# A helical minibinder for SsrA-binding protein

The surface of SsrA-binding protein covered by this binder consists of strands bearing aromatic and aliphatic side chains, bordered by largely polar loops and helical segments. The binder has 93 residues in three helices. All structures and binding effects described here come from computational prediction, and none from experiment.

Target sequence: MTFRLIAENRKARFNYEIIEKIEAGIVLQGTEVKSIRAGKMTLADSYAVVNREELYWLNGQIAHYEHGNIHNHEPFRSRKLLLRHKEISRLIGLVKEKGLSIIPLRAYWKGSKVKLELGIAKGKKLYDKRATTKERDWQREKQRILKTNH

Starting binder sequence: GKEEELEELRKEIKKLLKRLAKLFKKKEKEKKGEDKKKLEIEFSAVQREIKKLRKKYIKLLSEISGDLEESKRITSQEFERFANKFFREADKQ

A model of the two together, with the target as the first chain:
């Protein structure tokens, strides 16, 4: 079975420390599959959320299929990710207990199916620096931003 | 000041993320095809508005910090964490 890359989230490893990778399927509509064949899938700034013991890909873009009619998909629609139940349960625990993020890294064809490689990720650490008053204010604001996410 | 504008944008994005989570819950419960489609359209519209406001937030944060790439990184982490929080809260209701 061969793999063919569709899209890559190149910024992810600059933004996150990737602790673990896991493969998921994606529930897609027919027009979405057609757009993906035309190379119109974007992973940047997207992420996964947990809802009702399931995992969903949010803020991912699959452009309109050019020849689609009134049944074309919404480009930023939420899409259910397909994982084994055991895998989902483990990921839910990691998100809840460790504050880890689930970030798409790559999308690819695996045979006739689209797969998404997910990274279980932690935001990268910042080194504290001695700084001017402006830099200290910025470091304080960064700490405030990061704390309010919890 | 710019700090006040940043805080107002943050509050607005948080409101939209909370709305997004509520729309998701409604959409998952809806069984009728046309009503579900309408909710999906609204969900996508809210996501587009969030994206627009995120761009403004990043621009403003980068003007304060002098570091565009760091501003993008922090913004992504912050709002991904808010999204997960609000989706968990909506799930509990």

Each variant is compared with the template, the best design so far, which is initially the starting binder.

## The Phe76 loop and neighboring strands

Binder swap Gln47Met, in helix 2, is predicted to be severely damaging. The glutamine hydrogen-bonds to the backbone of target Asn59 and Phe76 and rests against Phe76. Methionine has similar reach but no amide, which may explain the result, although the variant's placement is too uncertain to assign new contacts.

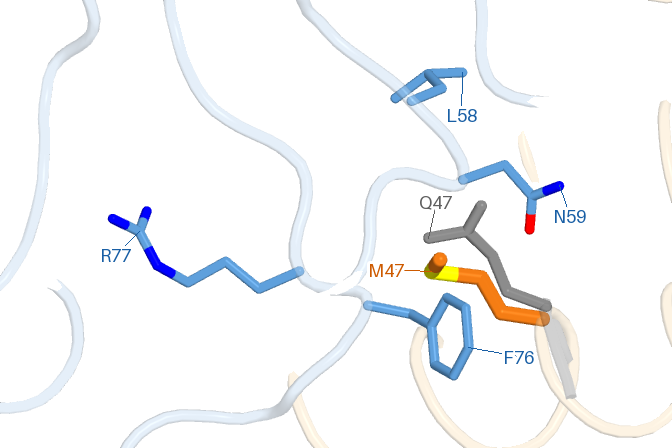
Gln47Met overlaid on the template's pose near target Asn59 and Phe76, with the old side chain gray, the new one orange and target residues blue. Only one of the repeated predictions is pictured each time, with dashes for its possible hydrogen bonds; some don't hold up in repeat predictions, and the text doesn't count them.

In helix 1, Phe24His is strongly disfavored by the calculation. Binder Phe24 lies against target Asn51, Tyr56 and Ser78, whereas the variant cannot be positioned reliably. The smaller, more polar histidine ring presumably covers this patch less well.

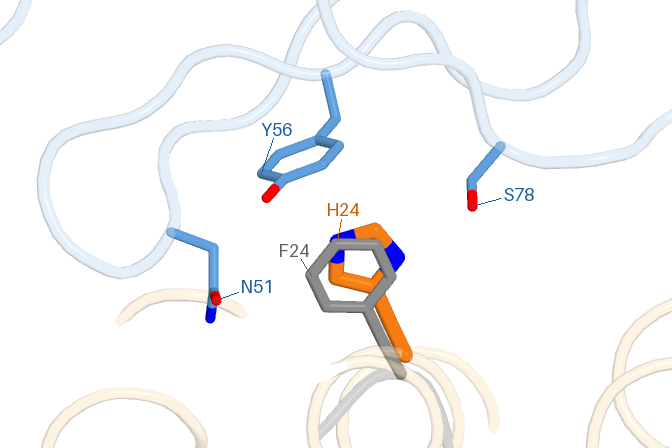
Phe24His superimposed on the template's pose, beside target Asn51, Tyr56 and Ser78.

## Around target Asn15 and Asn59

Arg73Ser, in helix 3, is computed to be highly favorable, and this variant becomes the template. Arginine leans on target Asn15 and Leu126, while serine forms a hydrogen bond with Asn15. A short polar side chain appears to suit the site, even though binder Gln47 loses its bonds to the target backbone in this model.

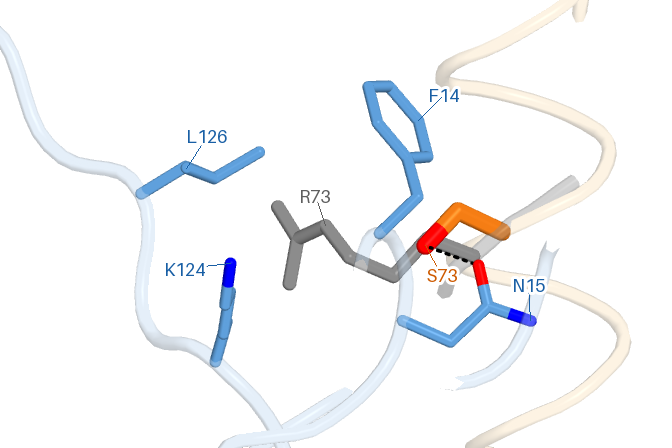
Arg73Ser with target Phe14, Asn15, Lys124 and Leu126.

The calculation strongly favors Lys51Asn in helix 2, and the swap is carried forward. Lysine contacts target Phe76; the new binder Asn51 instead hydrogen-bonds to target Asn59. An amide can both donate and accept hydrogen bonds, plausibly making it a good partner for another asparagine. Binder Gln47 also gains packing against Asn59, as does binder Glu40 against target Glu74.

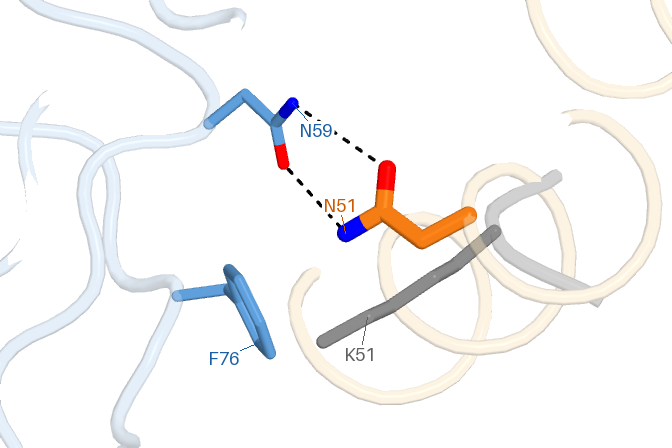
Lys51Asn beside target Asn59 and Phe76.

## The Tyr47 face and its periphery

Glu40Arg, in helix 2, is computed to be unfavorable. Glutamate sits against target Glu74 and Arg77, but arginine only grazes Glu74, and binder Lys37 loses its hydrogen bond to the backbone of target Asn72. A positive charge may be unwelcome beside Arg77.

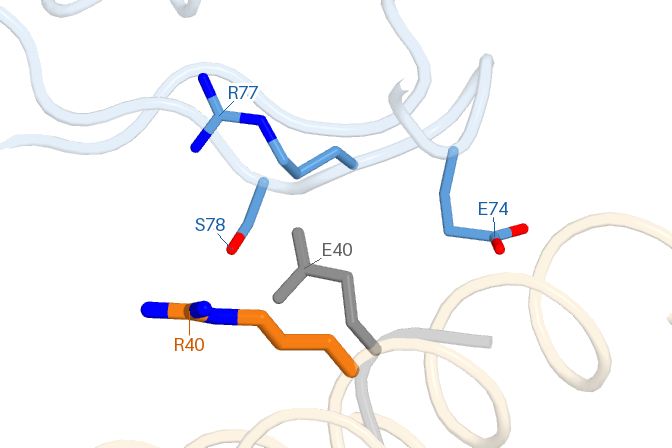
Glu40Arg near target Glu74, Arg77 and Ser78.

The same charge reversal in helix 3, Glu80Arg, is predicted to be damaging. Both side chains hydrogen-bond to target Ser101, but packing moves from target Tyr47 to Ser101. Leaving the aromatic ring may be the cost, along with a lost bond from binder Gln77 to the backbone of target Asn15.

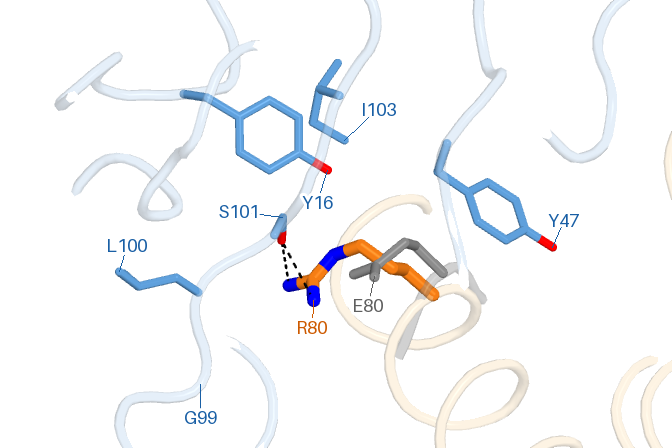
Glu80Arg among target Tyr16, Tyr47, Ser101 and Ile103.

Ile74Trp, also in helix 3, is disfavored by the calculation. Isoleucine nestles against target Leu126, Trp138 and Lys142. Tryptophan keeps Lys142 and reaches Leu146 but gives up the others, suggesting that its broad ring fits poorly where a compact branched chain sat.

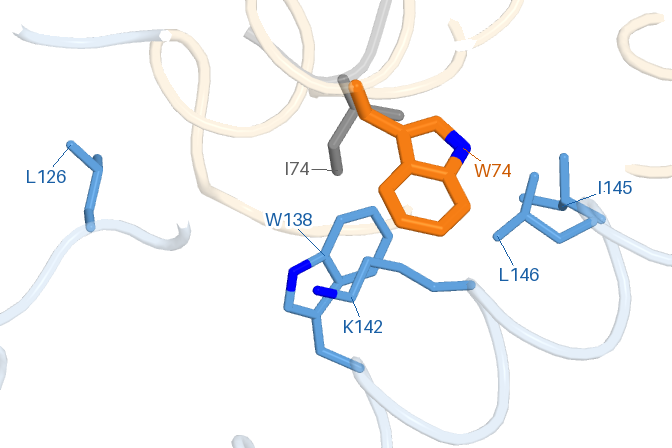
Ile74Trp with target Leu126, Trp138, Lys142 and Leu146.

In helix 2, Arg54Leu is computed to be unfavorable. Arginine lies against target Asp45 and forms a salt bridge with it. Leucine, shorter and uncharged, finds no lasting partner, so the missing ion pair is the likely cause.

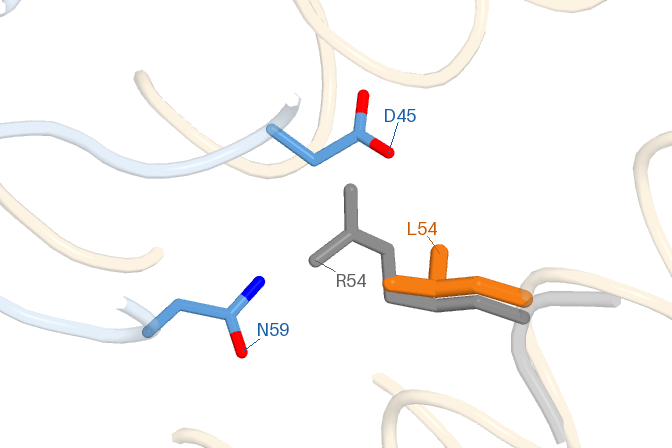
Arg54Leu near target Asp45 and Asn59.

The calculation disfavors Ala83Arg in helix 3. Either residue touches target Tyr47, but with arginine the binder shifts. Helix 1 gains contacts, while binder Lys37 and Gln77 lose their bonds to the backbone of target Asn72 and Asn15, respectively. Alanine's small methyl group probably lets the helix sit close to the ring.

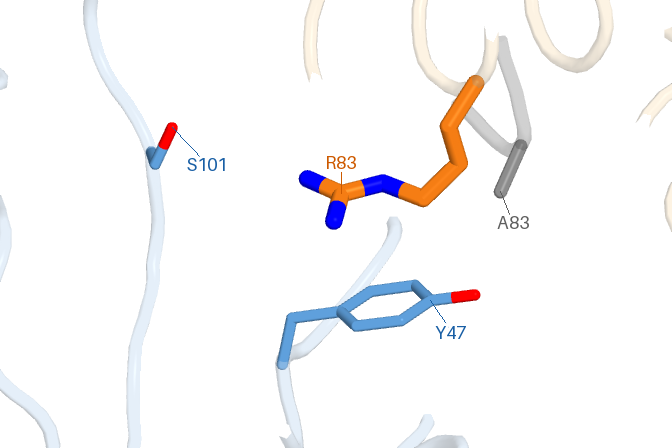
Ala83Arg beside target Tyr47 and Ser101.

## The Tyr56, Asn15 and Trp138 flanks

Together, Phe24Leu in helix 1 and Ser65Leu in helix 2 are predicted to be highly damaging. In the template, Phe24 covers target Asn51, Tyr56 and Ser78, and Ser65 touches target Trp138. No dependable arrangement emerges for the variant. A need for the phenyl ring would agree with Phe24His, but the two swaps cannot be separated.

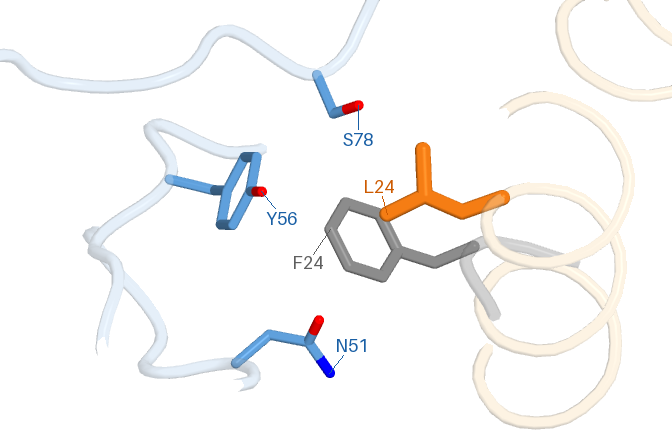
Phe24Leu laid over the template's pose, with target Asn51, Tyr56 and Ser78.

Ser73Phe is computed to be unfavorable. The serine's hydrogen bond to target Asn15 gives way to packing against Asn15 and Gly123, and binder Gln77 loses its own contacts with both. As with the original arginine, a bulky residue seems less suitable here than a small hydroxyl-bearing one.

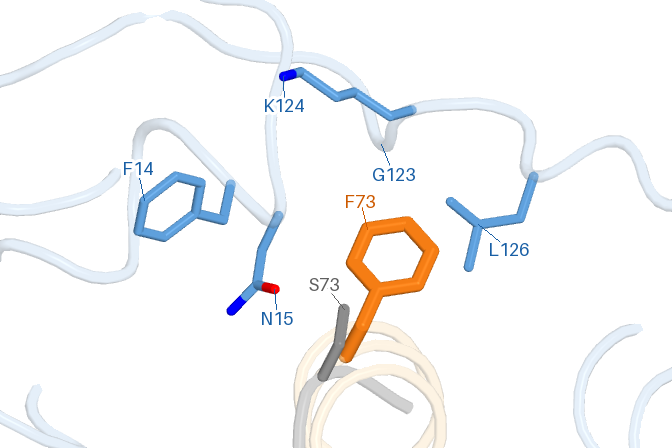
Ser73Phe among target Phe14, Asn15, Gly123 and Leu126.

The pairing of Lys37Leu in helix 2 with Glu70Lys in helix 3 is disfavored by the calculation. Binder Lys37 bonds to the backbone of target Asn72, while Glu70 touches target Leu126, hydrogen-bonds to Trp138 and forms a salt bridge with Lys142. Neither replacement maintains a contact, and the binder moves. Leucine's lack of a side-chain donor, repulsion between lysines, or both could be responsible.

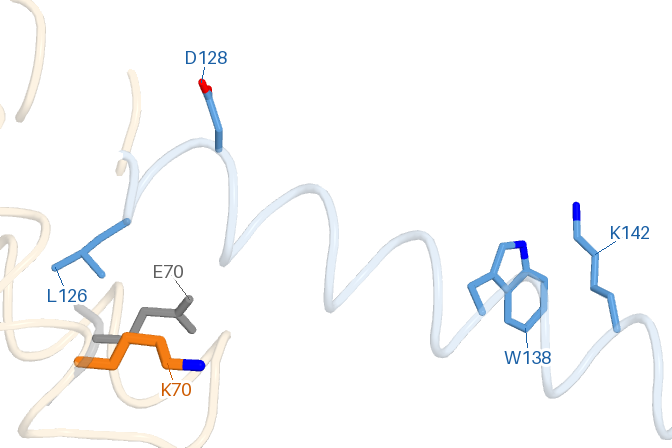
Glu70Lys near target Leu126, Asp128, Trp138 and Lys142.

## Helix 2 opposite Phe76 and Asn59

Arg48Gln is predicted to be tolerated, with essentially no change, and the template keeps arginine. Both side chains lie against target Phe76, which suggests that this contact depends more on their shared methylene groups than on charge.

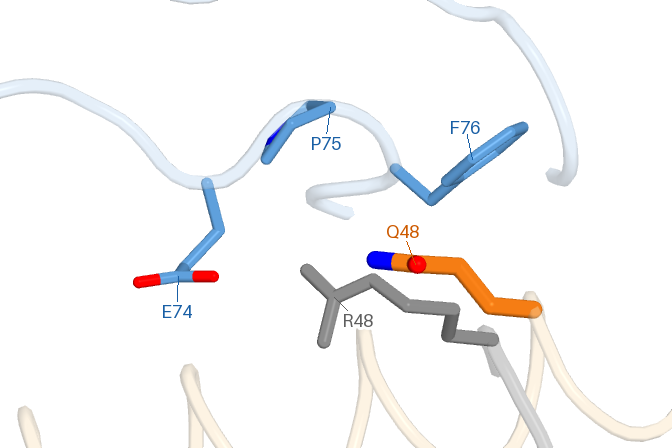
Arg48Gln beside target Glu74, Pro75 and Phe76.

Binder swap Asn51Ala is computed to be highly unfavorable. Alanine cannot make the side-chain hydrogen bond to target Asn59 and has no persistent contact of its own. Further along helix 2, Lys37 loses target Asn72, and Glu40 and Ile41 lose target Glu74. Since both lysine and alanine fare much worse, asparagine's advantage probably comes from its amide and not just its shorter length.

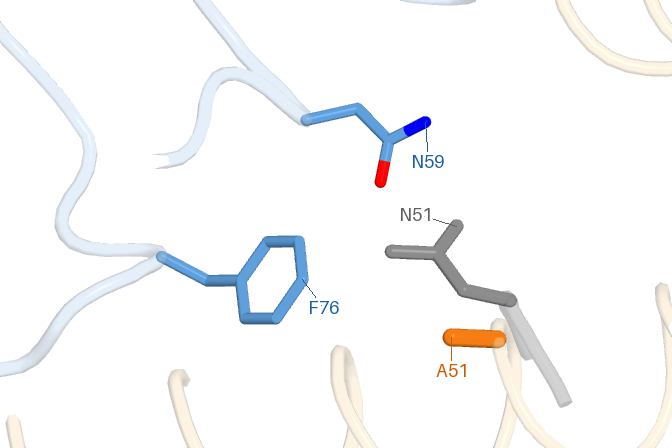
Binder Asn51Ala with target Asn59 and Phe76.

## Helix 3 along the Tyr47–Val49 strand

The calculation finds Asn84Ile about neutral, and it is not carried forward. Asparagine rests on target Val49, which isoleucine only brushes. The added hydrophobicity thus brings no closer packing, though new hydrogen bonds from binder Glu80 and Arg81 may compensate.

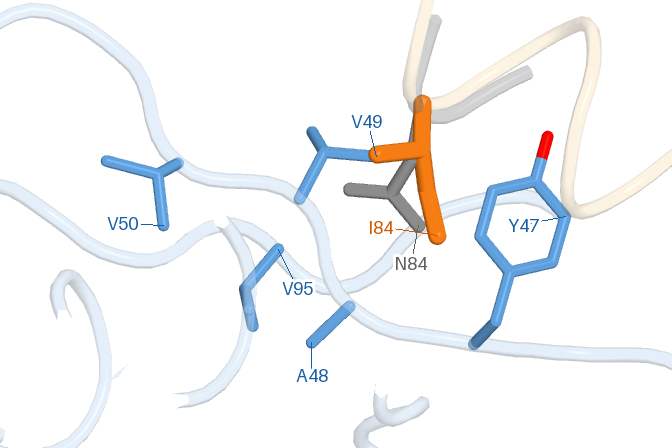
Asn84Ile near target Ala48, Val49, Val50 and Val95.

Asn84Phe combined with Phe87Ile is predicted to be damaging. Both positions still meet target Val49, but residue 87 no longer reaches target Leu58, and binder Asp91 loses contacts with target Asn51 and Arg52. The Phe87 ring may be needed to span Val49 and Leu58, although neither swap is tested alone.

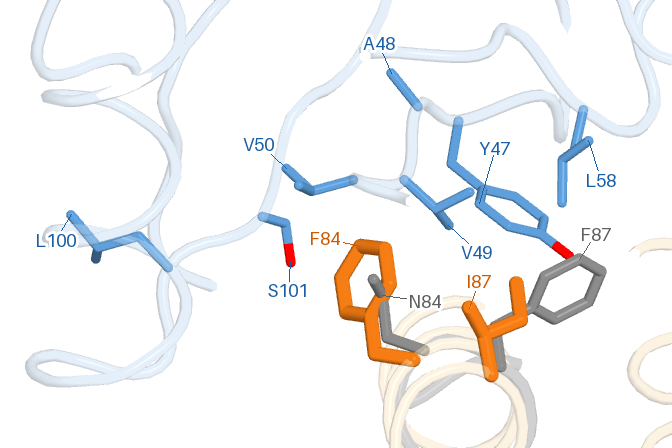
Asn84Phe and Phe87Ile with target Tyr47, Val49 and Leu58.

Phe79Met combined with Glu80Pro is predicted to be advantageous, and both swaps enter the template. Phe79 has no regular target contact, while methionine lightly touches target Tyr47. Proline retains the glutamate's packing against Tyr47 and rests on target Ser101 in place of the hydrogen bond. Binder Ser76 gains hydrogen bonds to target Asp45 and, through its backbone, Tyr16, although Glu40 and Asp91 lose some packing. Proline often strains helices, but its lack of a backbone NH may free the Ser76 carbonyl one turn earlier. Neither swap can be credited individually.

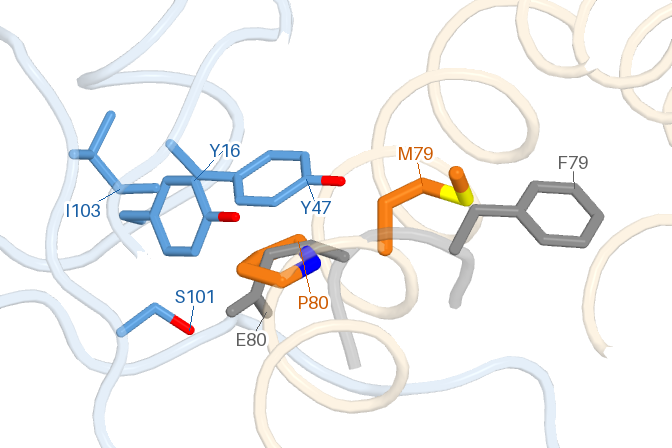
Glu80Pro and Phe79Met among target Tyr16, Tyr47, Ser101 and Ile103.

## The interface as a whole

The best design carries Lys51Asn, Arg73Ser, Phe79Met and Glu80Pro. It is computed to be far more favorable than the starting binder, and its interface is predicted with confidence.

Final binder sequence: GKEEELEELRKEIKKLLKRLAKLFKKKEKEKKGEDKKKLEIEFSAVQREINKLRKKYIKLLSEISGDLEESKSITSQEMPRFANKFFREADKQ

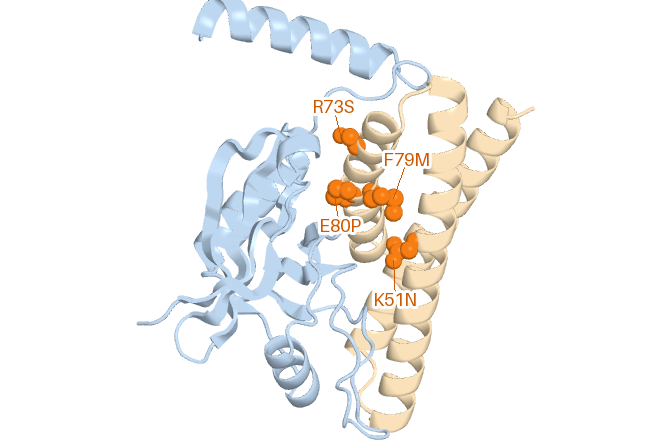
The final complex, with the target pale blue, the binder pale orange and side chains that differ from the start as orange spheres.

The predictions most clearly favor compact polar side chains opposite two target asparagines: binder Asn51 for Asn59, and Ser73 for Asn15. They also favor an amide at binder position 47, beside target Asn59 and Phe76, and a positive charge at 54 for target Asp45.

For packing, they favor keeping binder Phe24 against target Tyr56 and, less certainly, Phe87 across target Val49 and Leu58. Target Tyr47 is met by compact Ala83 and Pro80, the latter supported only in company with Met79. Binder positions 48 and 84 allow some latitude.

The predictions argue against arginine at binder positions 40, 80 and 83, bulky residues at 73, tryptophan at 74, and nonpolar replacements for the polar side chains at 47, 51 and 54.